# Side-chain swaps in a nanobody against DarP

The target was the dual-action ribosomal maturation protein DarP: MLDPVNEQPEKPSKTRRKKDMIALQKLGETLVNLPKSQLAKIPVPDELLEAVTVARSLKDHEAKRRQFQYIGKIMREIDPEPIKAALRKIESNSEANTVQFHQAEQWREKLIANGDDALQELLGIYPQLDRQSMRQLIRKAQYDRAHTKNSGAATMLFRCVRELLDN

The starting nanobody, numbered sequentially along its chain, was: QVQLVESGGGLVQAGGSLRLSCVVSGSIGLFYQIGWYRQAPGKQRELVAAINSFGNTEYVDSVKGRFTISKDNAKKTVYLQMNSLKPEDTADYFCNLENILNPGNSVWGQGTQVTVSS

Modelled complex:
Amino acid sequence: MLDPVNEQPEKPSKTRRKKDMIALQKLGETLVNLPKSQLAKIPVPDELLEAVTVARSLKDHEAKRRQFQYIGKIMREIDPEPIKAALRKIESNSEANTVQFHQAEQWREKLIANGDDALQELLGIYPQLDRQSMRQLIRKAQYDRAHTKNSGAATMLFRCVRELLDN
Amino acid sequence: QVQLVESGGGLVQAGGSLRLSCVVSGSIGLFYQIGWYRQAPGKQRELVAAINSFGNTEYVDSVKGRFTISKDNAKKTVYLQMNSLKPEDTADYFCNLENILNPGNSVWGQGTQVTVSS
């Protein structure tokens, strides 16, 4: 019998091909919906960039839908992996920014609460920070909290820590 | 580690309304589509409505004008408001999350039963 060898799964089914085409169209549509600053970070071939730019300017729903179909056609003719990689990097950076925000809040509170001990700990992680400038901010923030004042020192302290975490 | 939990199903008279909820736990990323699917006994699971991360929606023709999909990002919840229900809407309703960058790696909820009596 000749048929046991018919583990021939390399040929994608019609259902799989349709799924792949829909996924590529959705990927192209994602480019149309991105903020300009994020789109600028993506290695979009010239033909695709022109089509995406047209889609972003369209107000009519039917015209936009037809433009999305055209973008989908272009997407099937290019390698989508550089675009996917750039989108994954945008995703990863967004998660990192959220983590850094919470870490900066935690450091600010720790620095105000524990003063020099917390500063010494921070210096162990970021030896390049300006110890004198940071200590002055901590003392001002401690004074503000103790006297229910707002000199902006706590805000500046948060900003300084966040800049350290960005590196 | 992403999980979907549906709720809001039940028994309702024809012409009535139900609101289904799909609560997402875990990280869903920035580039996703969440859909409601339904499956009646002996039938294939079919898409009912979907919403993507940018708020764009789509519907199957049989529910247009009756069903509305929406999301609440703060609650990480996707809703399906079902109005003017018909006996043919009777099915198990499932929530699905698909990451646009990895379309073969979707997540399903356990489902919630909707029964519409005449």
């Amino acid at each position: 019998m000749l048929d046991p060898v018919n583990e021939q799964p390399e040929k994608p089914s019609k259902t799989r091909r349709k799924k792949d085409m829909i996924a590529l169209q959705k990927l192209g549509e994602t480019l149309v919906n991105l903020p300009k600053s994020q789109l600028a970070k993506i290695p979009v071939p010239d033909e695709l960039l022109e089509a995406v730019t047209v889609a972003r300017s369209l107000k009519d729903h039917e015209a936009k839908r037809r433009q999305f179909q055209y973008i989908g056609k272009i997407m099937r003719e290019i390698d989508p992996e550089p675009i996917k990689a750039a989108l994954r990097k945008i995703e990863s950076n967004s998660e990192a920014n959220t983590v850094q925000f919470h870490q900066a809040e935690q450091w600010r509170e720790k620095l105000i609460a524990n003063g020099d001990d917390a500063l010494q700990e921070l210096l162990g992680i970021y030896p390049q920070l300006d110890r004198q400038s940071m200590r002055q901010l901590i003392r001002k923030a401690q004074y503000d909290r103790a006297h229910t004042k707002n000199s902006g020192a706590a805000t500046m302290l948060f900003r300084c820590v966040r800049e350290l975490l960005d590196n | 580690q992403v999980q979907l939990v549906e709720s809001g199903g039940g028994l309702v008279q024809a012409g009535g309304s139900l609101r289904l909820s799909c609560v997402v736990s875990g990280s869903i990323g920035l580039f996703y589509q969440i859909g409601w699917y339904r499956q009646a006994p002996g039938k294939q699971r079919e898409l009912v409505a979907a919403i993507n991360s940018f708020g764009n929606t789509e519907y199957v023709d049989s529910v247009k004008g009756r069903f509305t999909i929406s999301k609440d990002n703060a609650k990480k919840t996707v809703y399906l408001q079902m109005n003017s229900l018909k006996p043919e809407d009777t099915a198990d309703y499932f929530c699905n999350l698909e990451n646009i960058l990895n379309p073969g790696n979707s997540v399903w909820g356990q489902g919630t039963q909707v029964t519409v009596s005449s």

All structures and binding changes described here were computed, and none was measured in the laboratory.

## Step 1: L30I/F54L

The swaps L30I/F54L gave a poorer predicted binder than the starting design, which remained the reference, the best design so far. In CDR1, I30 preserved leucine's packing and backbone hydrogen bond with target E91. In CDR2, F54 had rested against target T30 and N33, but L54 reached only N33. The pose also shifted, and neither swap could be blamed individually.

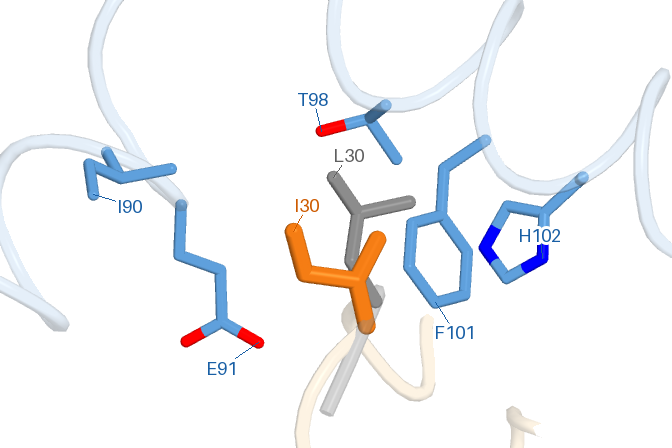
L30I near target I90 and E91, with the old binder overlaid on the new pose, the old side chain gray, the new one orange and target residues blue. The close-ups each come from a single predicted structure, whose polar contacts are dashed; the text follows the consensus of the predictions, so the two can differ.

## Step 2: L101D/P103L

With L101D/P103L in CDR3, predicted binding was essentially unchanged, and the reference stood. L101 had packed against target L87 and R88 and hydrogen-bonded to R88 through its backbone, whereas D101 formed a salt bridge with R88. L103 extended proline's contact with target A23 to L27 and K84. As the pose shifted, binder I100 moved from target K26 to L87 and R88, and binder E58 paired with K26. Gains and losses may have cancelled.

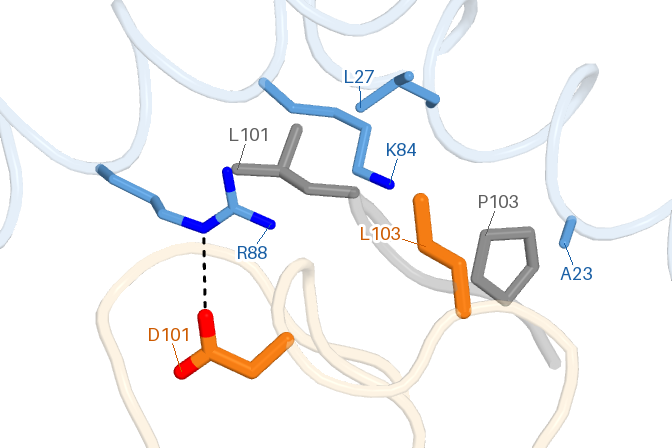
L101D/P103L with target A23, L27, K84 and R88, the old binder overlaid on the new pose.

## Step 3: F54L

On its own, F54L was expected to hurt binding. Leucine again touched target N33 but not T30, suggesting that its branched side chain fitted this helical surface less well than the flat ring.

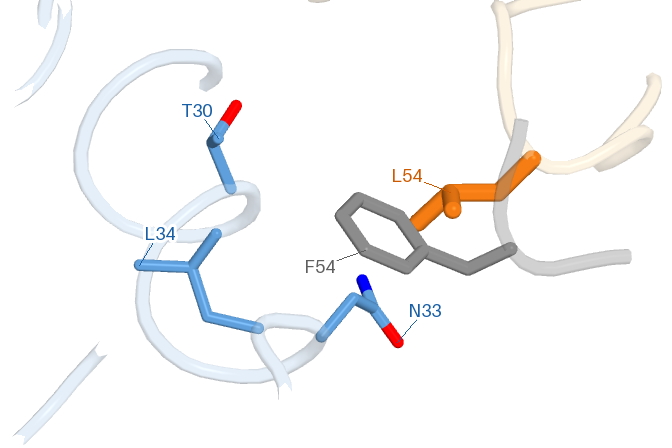
F54L beside target T30, N33 and L34.

## Step 4: L101G/P103F

The predicted effect of L101G/P103F was negative. G101 kept the backbone hydrogen bond to target R88 but had no side chain to pack against L87 and R88. In a shifted pose, F103 spread across target A23, L24, L27 and K84. That broader contact apparently did not offset the missing leucine or the loop's added flexibility.

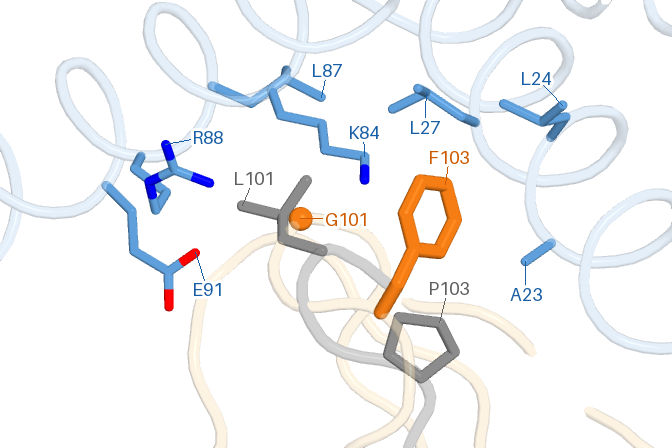
L101G/P103F with target A23, L24, L27, K84, L87 and R88.

## Step 5: F54P/N102Y

The F54P/N102Y variant was predicted to bind more weakly. P54 retained only the contact with target N33. In CDR3, Y102 lay against target R88, where asparagine had made no lasting contact. Binder N99 gained a hydrogen bond to target E91, while binder L101 lost its backbone bond to R88. The cost could not be assigned to either swap.

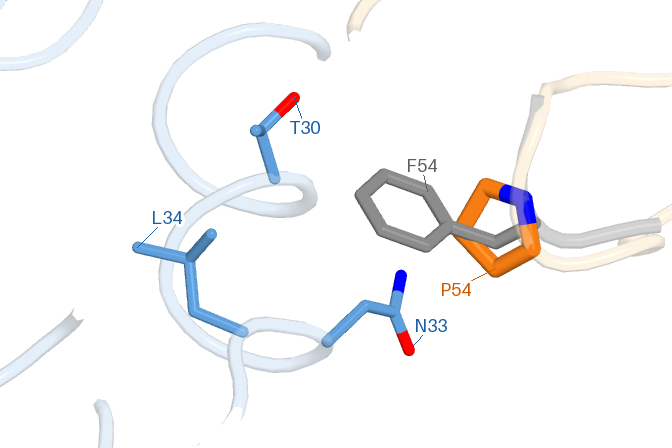
F54P beside target T30, N33 and L34.

## Step 6: L30F/F54I

Together, L30F/F54I were predicted to destabilize the complex severely. No reliable binding geometry emerged, so contacts could not explain the result. The original residues had engaged target E91 and the T30/N33 patch, respectively, and changing both shapes may have disturbed both footholds.

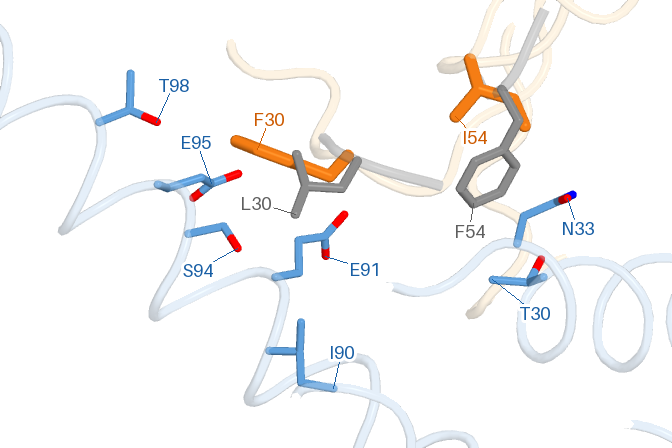
L30F/F54I with target T30, N33, I90, E91, S94 and E95.

## Step 7: F54S/N102D

F54S/N102D had a roughly neutral predicted effect and was not adopted. S54 touched target N33 but not T30, and D102, like asparagine, found no steady partner. Losing the T30 contact therefore did not always carry a net cost. Serine may have been tolerated, or the added negative charge may have compensated, but the contacts did not show which.

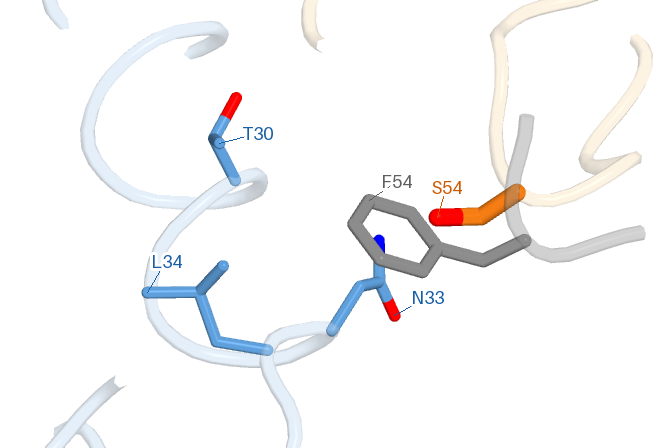
F54S beside target T30, N33 and L34.

## Step 8: S27R/N102E

S27R/N102E produced a better predicted binder, which became the reference. In CDR1, serine had only grazed target E95, whereas the long, positive R27 formed a salt bridge with it. E102 formed another with target R88, which the shorter aspartate had not done in step 7. Charge pairing plausibly outweighed the loss of binder L101's backbone hydrogen bond to R88, although neither swap was tested alone.

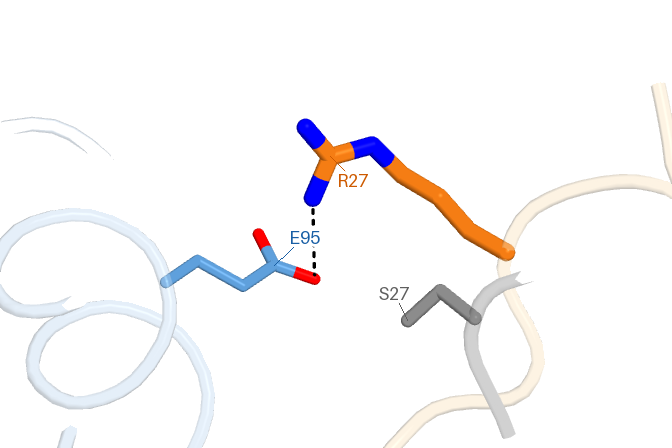
S27R beside target E95.

## Step 9: L101E

Applied to this reference, L101E was expected to hurt. Glutamate still packed against target L87 and R88 and restored the backbone hydrogen bond, but it brought a negative charge close to target E91. Repulsion was a likely cause, and one that the earlier, shorter D101 had not shown. The pose shifted too, with binder F31 leaving target T30 and gaining I90.

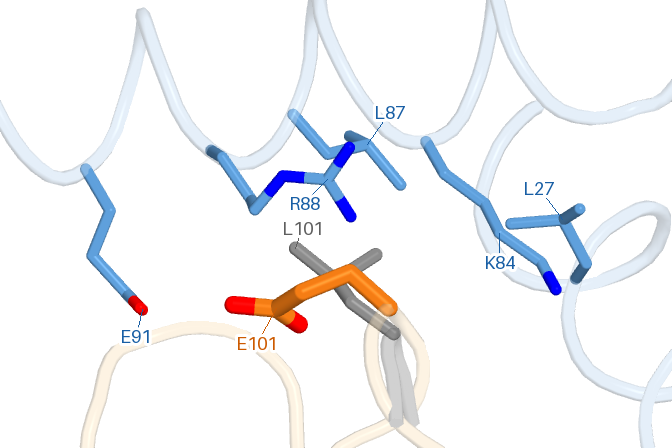
L101E among target L27, K84, L87, R88 and E91.

## Step 10: E98F

The CDR3 swap E98F was predicted to stabilize the complex and was carried forward. Glutamate had hardly reached target K26, while phenylalanine settled against target I22 and A23. Covering this nonpolar patch with a hydrophobic ring probably supplied the gain. The adjusted pose also brought binder L101 against target K84.

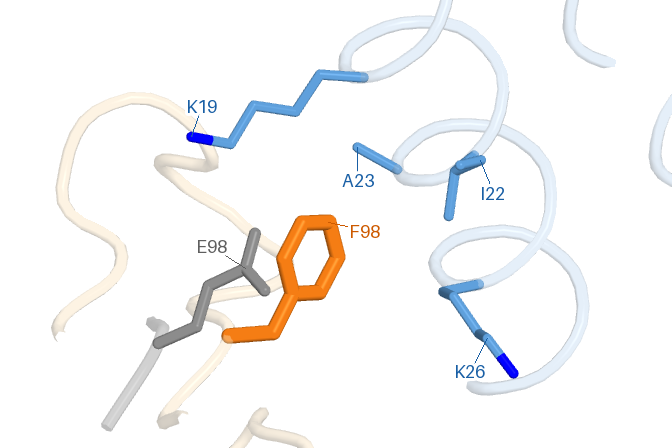
E98F with target K19, I22, A23 and K26.

## Step 11: N56H/P103L

For N56H/P103L, the predicted effect was negative. In CDR2, N56 had hydrogen-bonded to target N33, which histidine merely brushed. L103 touched target A23, just as proline had. The pose shifted, separating binder F54 from target L34 while restoring binder L101's backbone bond to target R88. A looser CDR2 grip may have been responsible.

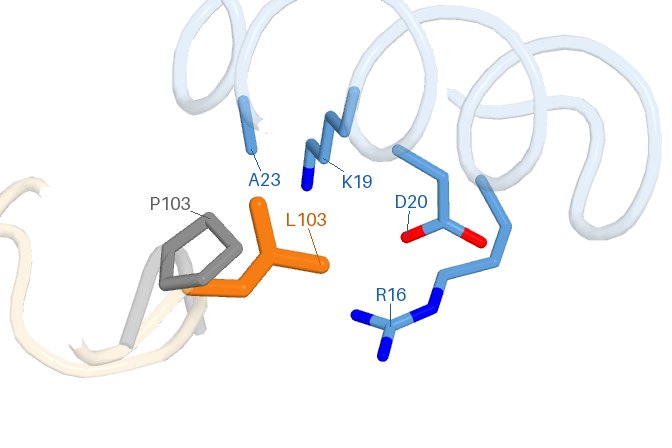
P103L near target R16, K19, D20 and A23.

## Step 12: F31L/L101F

The F31L/L101F design was a far poorer predicted binder. In CDR1, F31 had spanned target T30, L34, L87 and E91. Leucine lost the packing with L34 and E91, though its backbone hydrogen-bonded to E91. F101 kept leucine's contacts and added target L27 and a backbone bond to K84. The pose shifted, and moving the aromatic bulk from one loop to another may have spoiled the fit despite these additions.

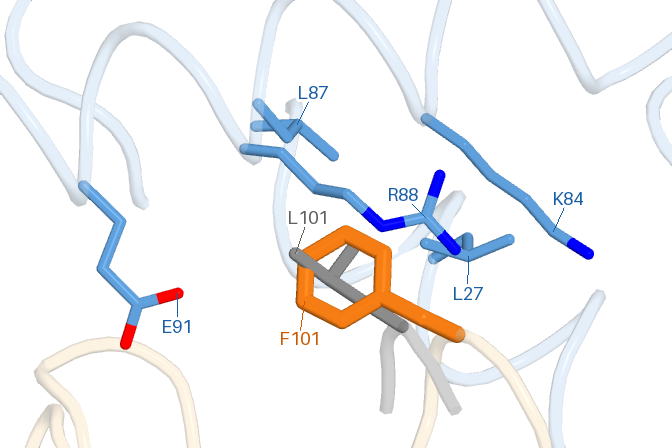
L101F among target L27, K84, L87, R88 and E91.

## Step 13: I100D/S106Q

I100D/S106Q was predicted to weaken binding. In CDR3, isoleucine's packing against target K26 and L27 gave way to a hydrogen bond from D100 to target T30, in a shifted pose. Binder position 106 had no persistent contact before or after. The polar bond was probably a poor substitute for nonpolar packing.

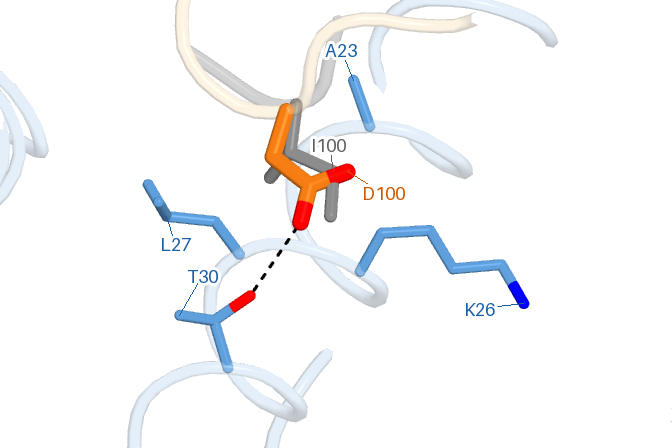
I100D with target A23, K26, L27 and T30.

## Step 14: F54L/F98G

Combining F54L/F98G gave a strongly negative predicted effect. G98 abandoned target I22 and A23, while L54 lost target T30 and L34, keeping only N33. As the pose changed, binder N56 lost its hydrogen bond to N33 and binder L101 left target K84. Removing both rings probably deprived the interface of support in separate places.

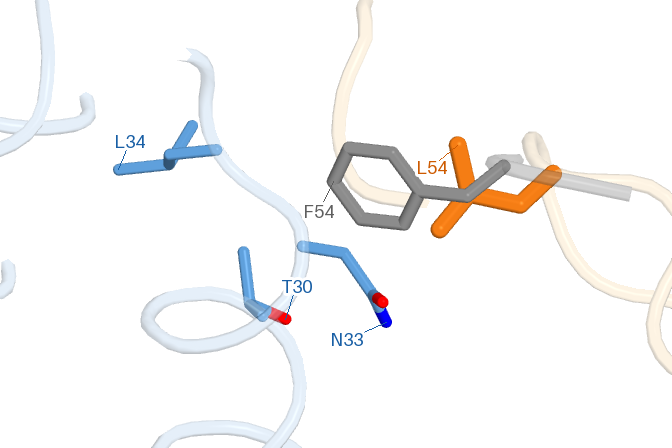
F54L beside target T30, N33 and L34.

## Step 15: G29P/I100F

With G29P/I100F, the nanobody was predicted to bind more tightly, and it became the new reference. P29, like glycine, scarcely touched target E91, but may have stiffened CDR1. F100 covered target K26 and L27 as isoleucine had, with a broader side chain. In the shifted pose, binder L30 gained target I90 and binder L101 gained target L27, while binder F31 left E91. Either swap could have improved the fit.

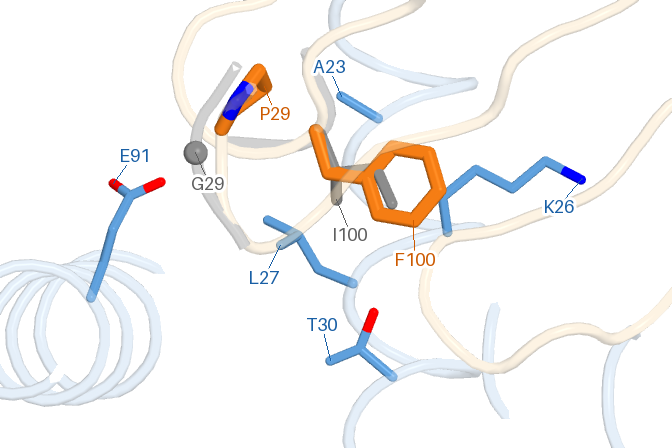
G29P/I100F with target A23, K26, L27, T30 and E91.

## Step 16: F54P/F100V

The pair F54P/F100V was expected to hurt. P54 gave up target T30 and L34, while the smaller V100 still touched target K26 and L27. The pose shifted, binder F98 exchanged target I22 for K26, and binder L101 lost target L27. Reduced bulk at either position may have unsettled the neighboring packing.

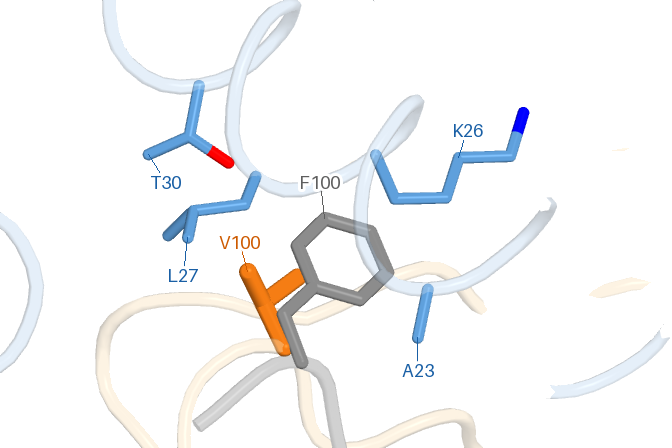
F100V with target A23, K26, L27 and T30.

## Step 17: F98Y

F98Y yielded a much poorer predicted binder. Phenylalanine had packed against target K19, I22 and A23. Tyrosine kept I22 and A23, reached target L2, and hydrogen-bonded to the backbone of K19 and A23. These contacts did not explain so large a loss, though burying a hydroxyl against a helix whose backbone was already hydrogen-bonded may have been costly.

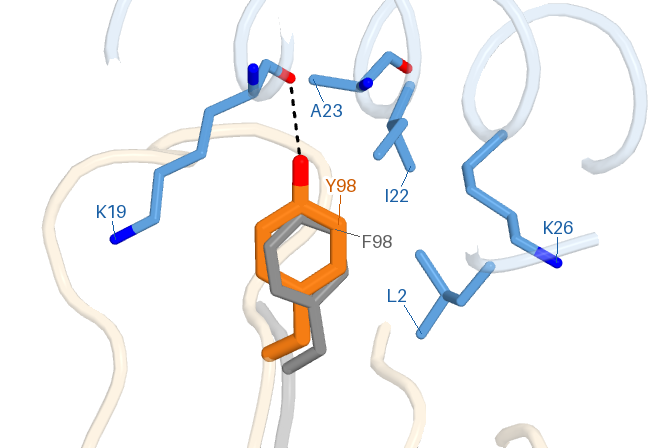
F98Y with target L2, K19, I22, A23 and K26.

## Step 18: F100M

The swap F100M was predicted to destabilize the complex greatly. Methionine held target K26 but lost L27. The pose shifted, binder L101 lost target L27 and K84, and binder F98 gained K26. This suggested that the rigid ring had supported the surrounding CDR3 contacts in a way that a flexible hydrophobic chain could not.

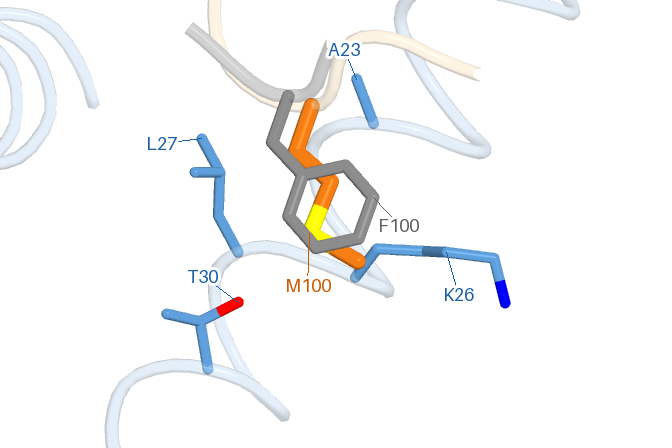
F100M with target A23, K26, L27 and T30.

## The resulting design

The best design, from step 15, carried S27R/G29P/E98F/I100F/N102E. It had a confidently modelled interface and was predicted to bind far more tightly than the starting nanobody.

Its sequence was: QVQLVESGGGLVQAGGSLRLSCVVSGRIPLFYQIGWYRQAPGKQRELVAAINSFGNTEYVDSVKGRFTISKDNAKKTVYLQMNSLKPEDTADYFCNLFNFLEPGNSVWGQGTQVTVSS

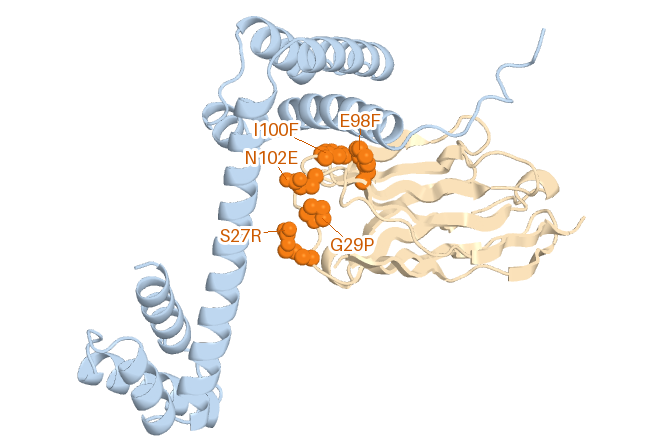
The whole final complex, with the target pale blue, the binder pale orange and side chains that differ from the start as orange spheres.

## What the predictions favored

The predictions favored hydrophobic packing across the target's helices. CDR3 supplied F98 against target K19, I22 and A23, F100 against K26 and L27, and L101 against L27, K84, L87 and R88. Single swaps most clearly supported phenylalanine at binder positions 98 and 100. Binder F31 and F54 covered the region around target T30 and L34, and binder L30 met target I90 and E91, although the ring at 54 was dispensable in one paired swap.

Complementary polar groups completed the modelled interface. Binder R27, E102 and E58 paired with target E95, R88 and K26, respectively, while binder Q33 and N56 hydrogen-bonded to target K26 and N33. The Q33 and E58 side chains were never varied.

The predictions argued against tyrosine at binder position 98, methionine at 100, glutamate at 101 and leucine at 54. They favored side chains matched to the site in shape and charge, and extra contacts or hydrophobicity alone were not enough.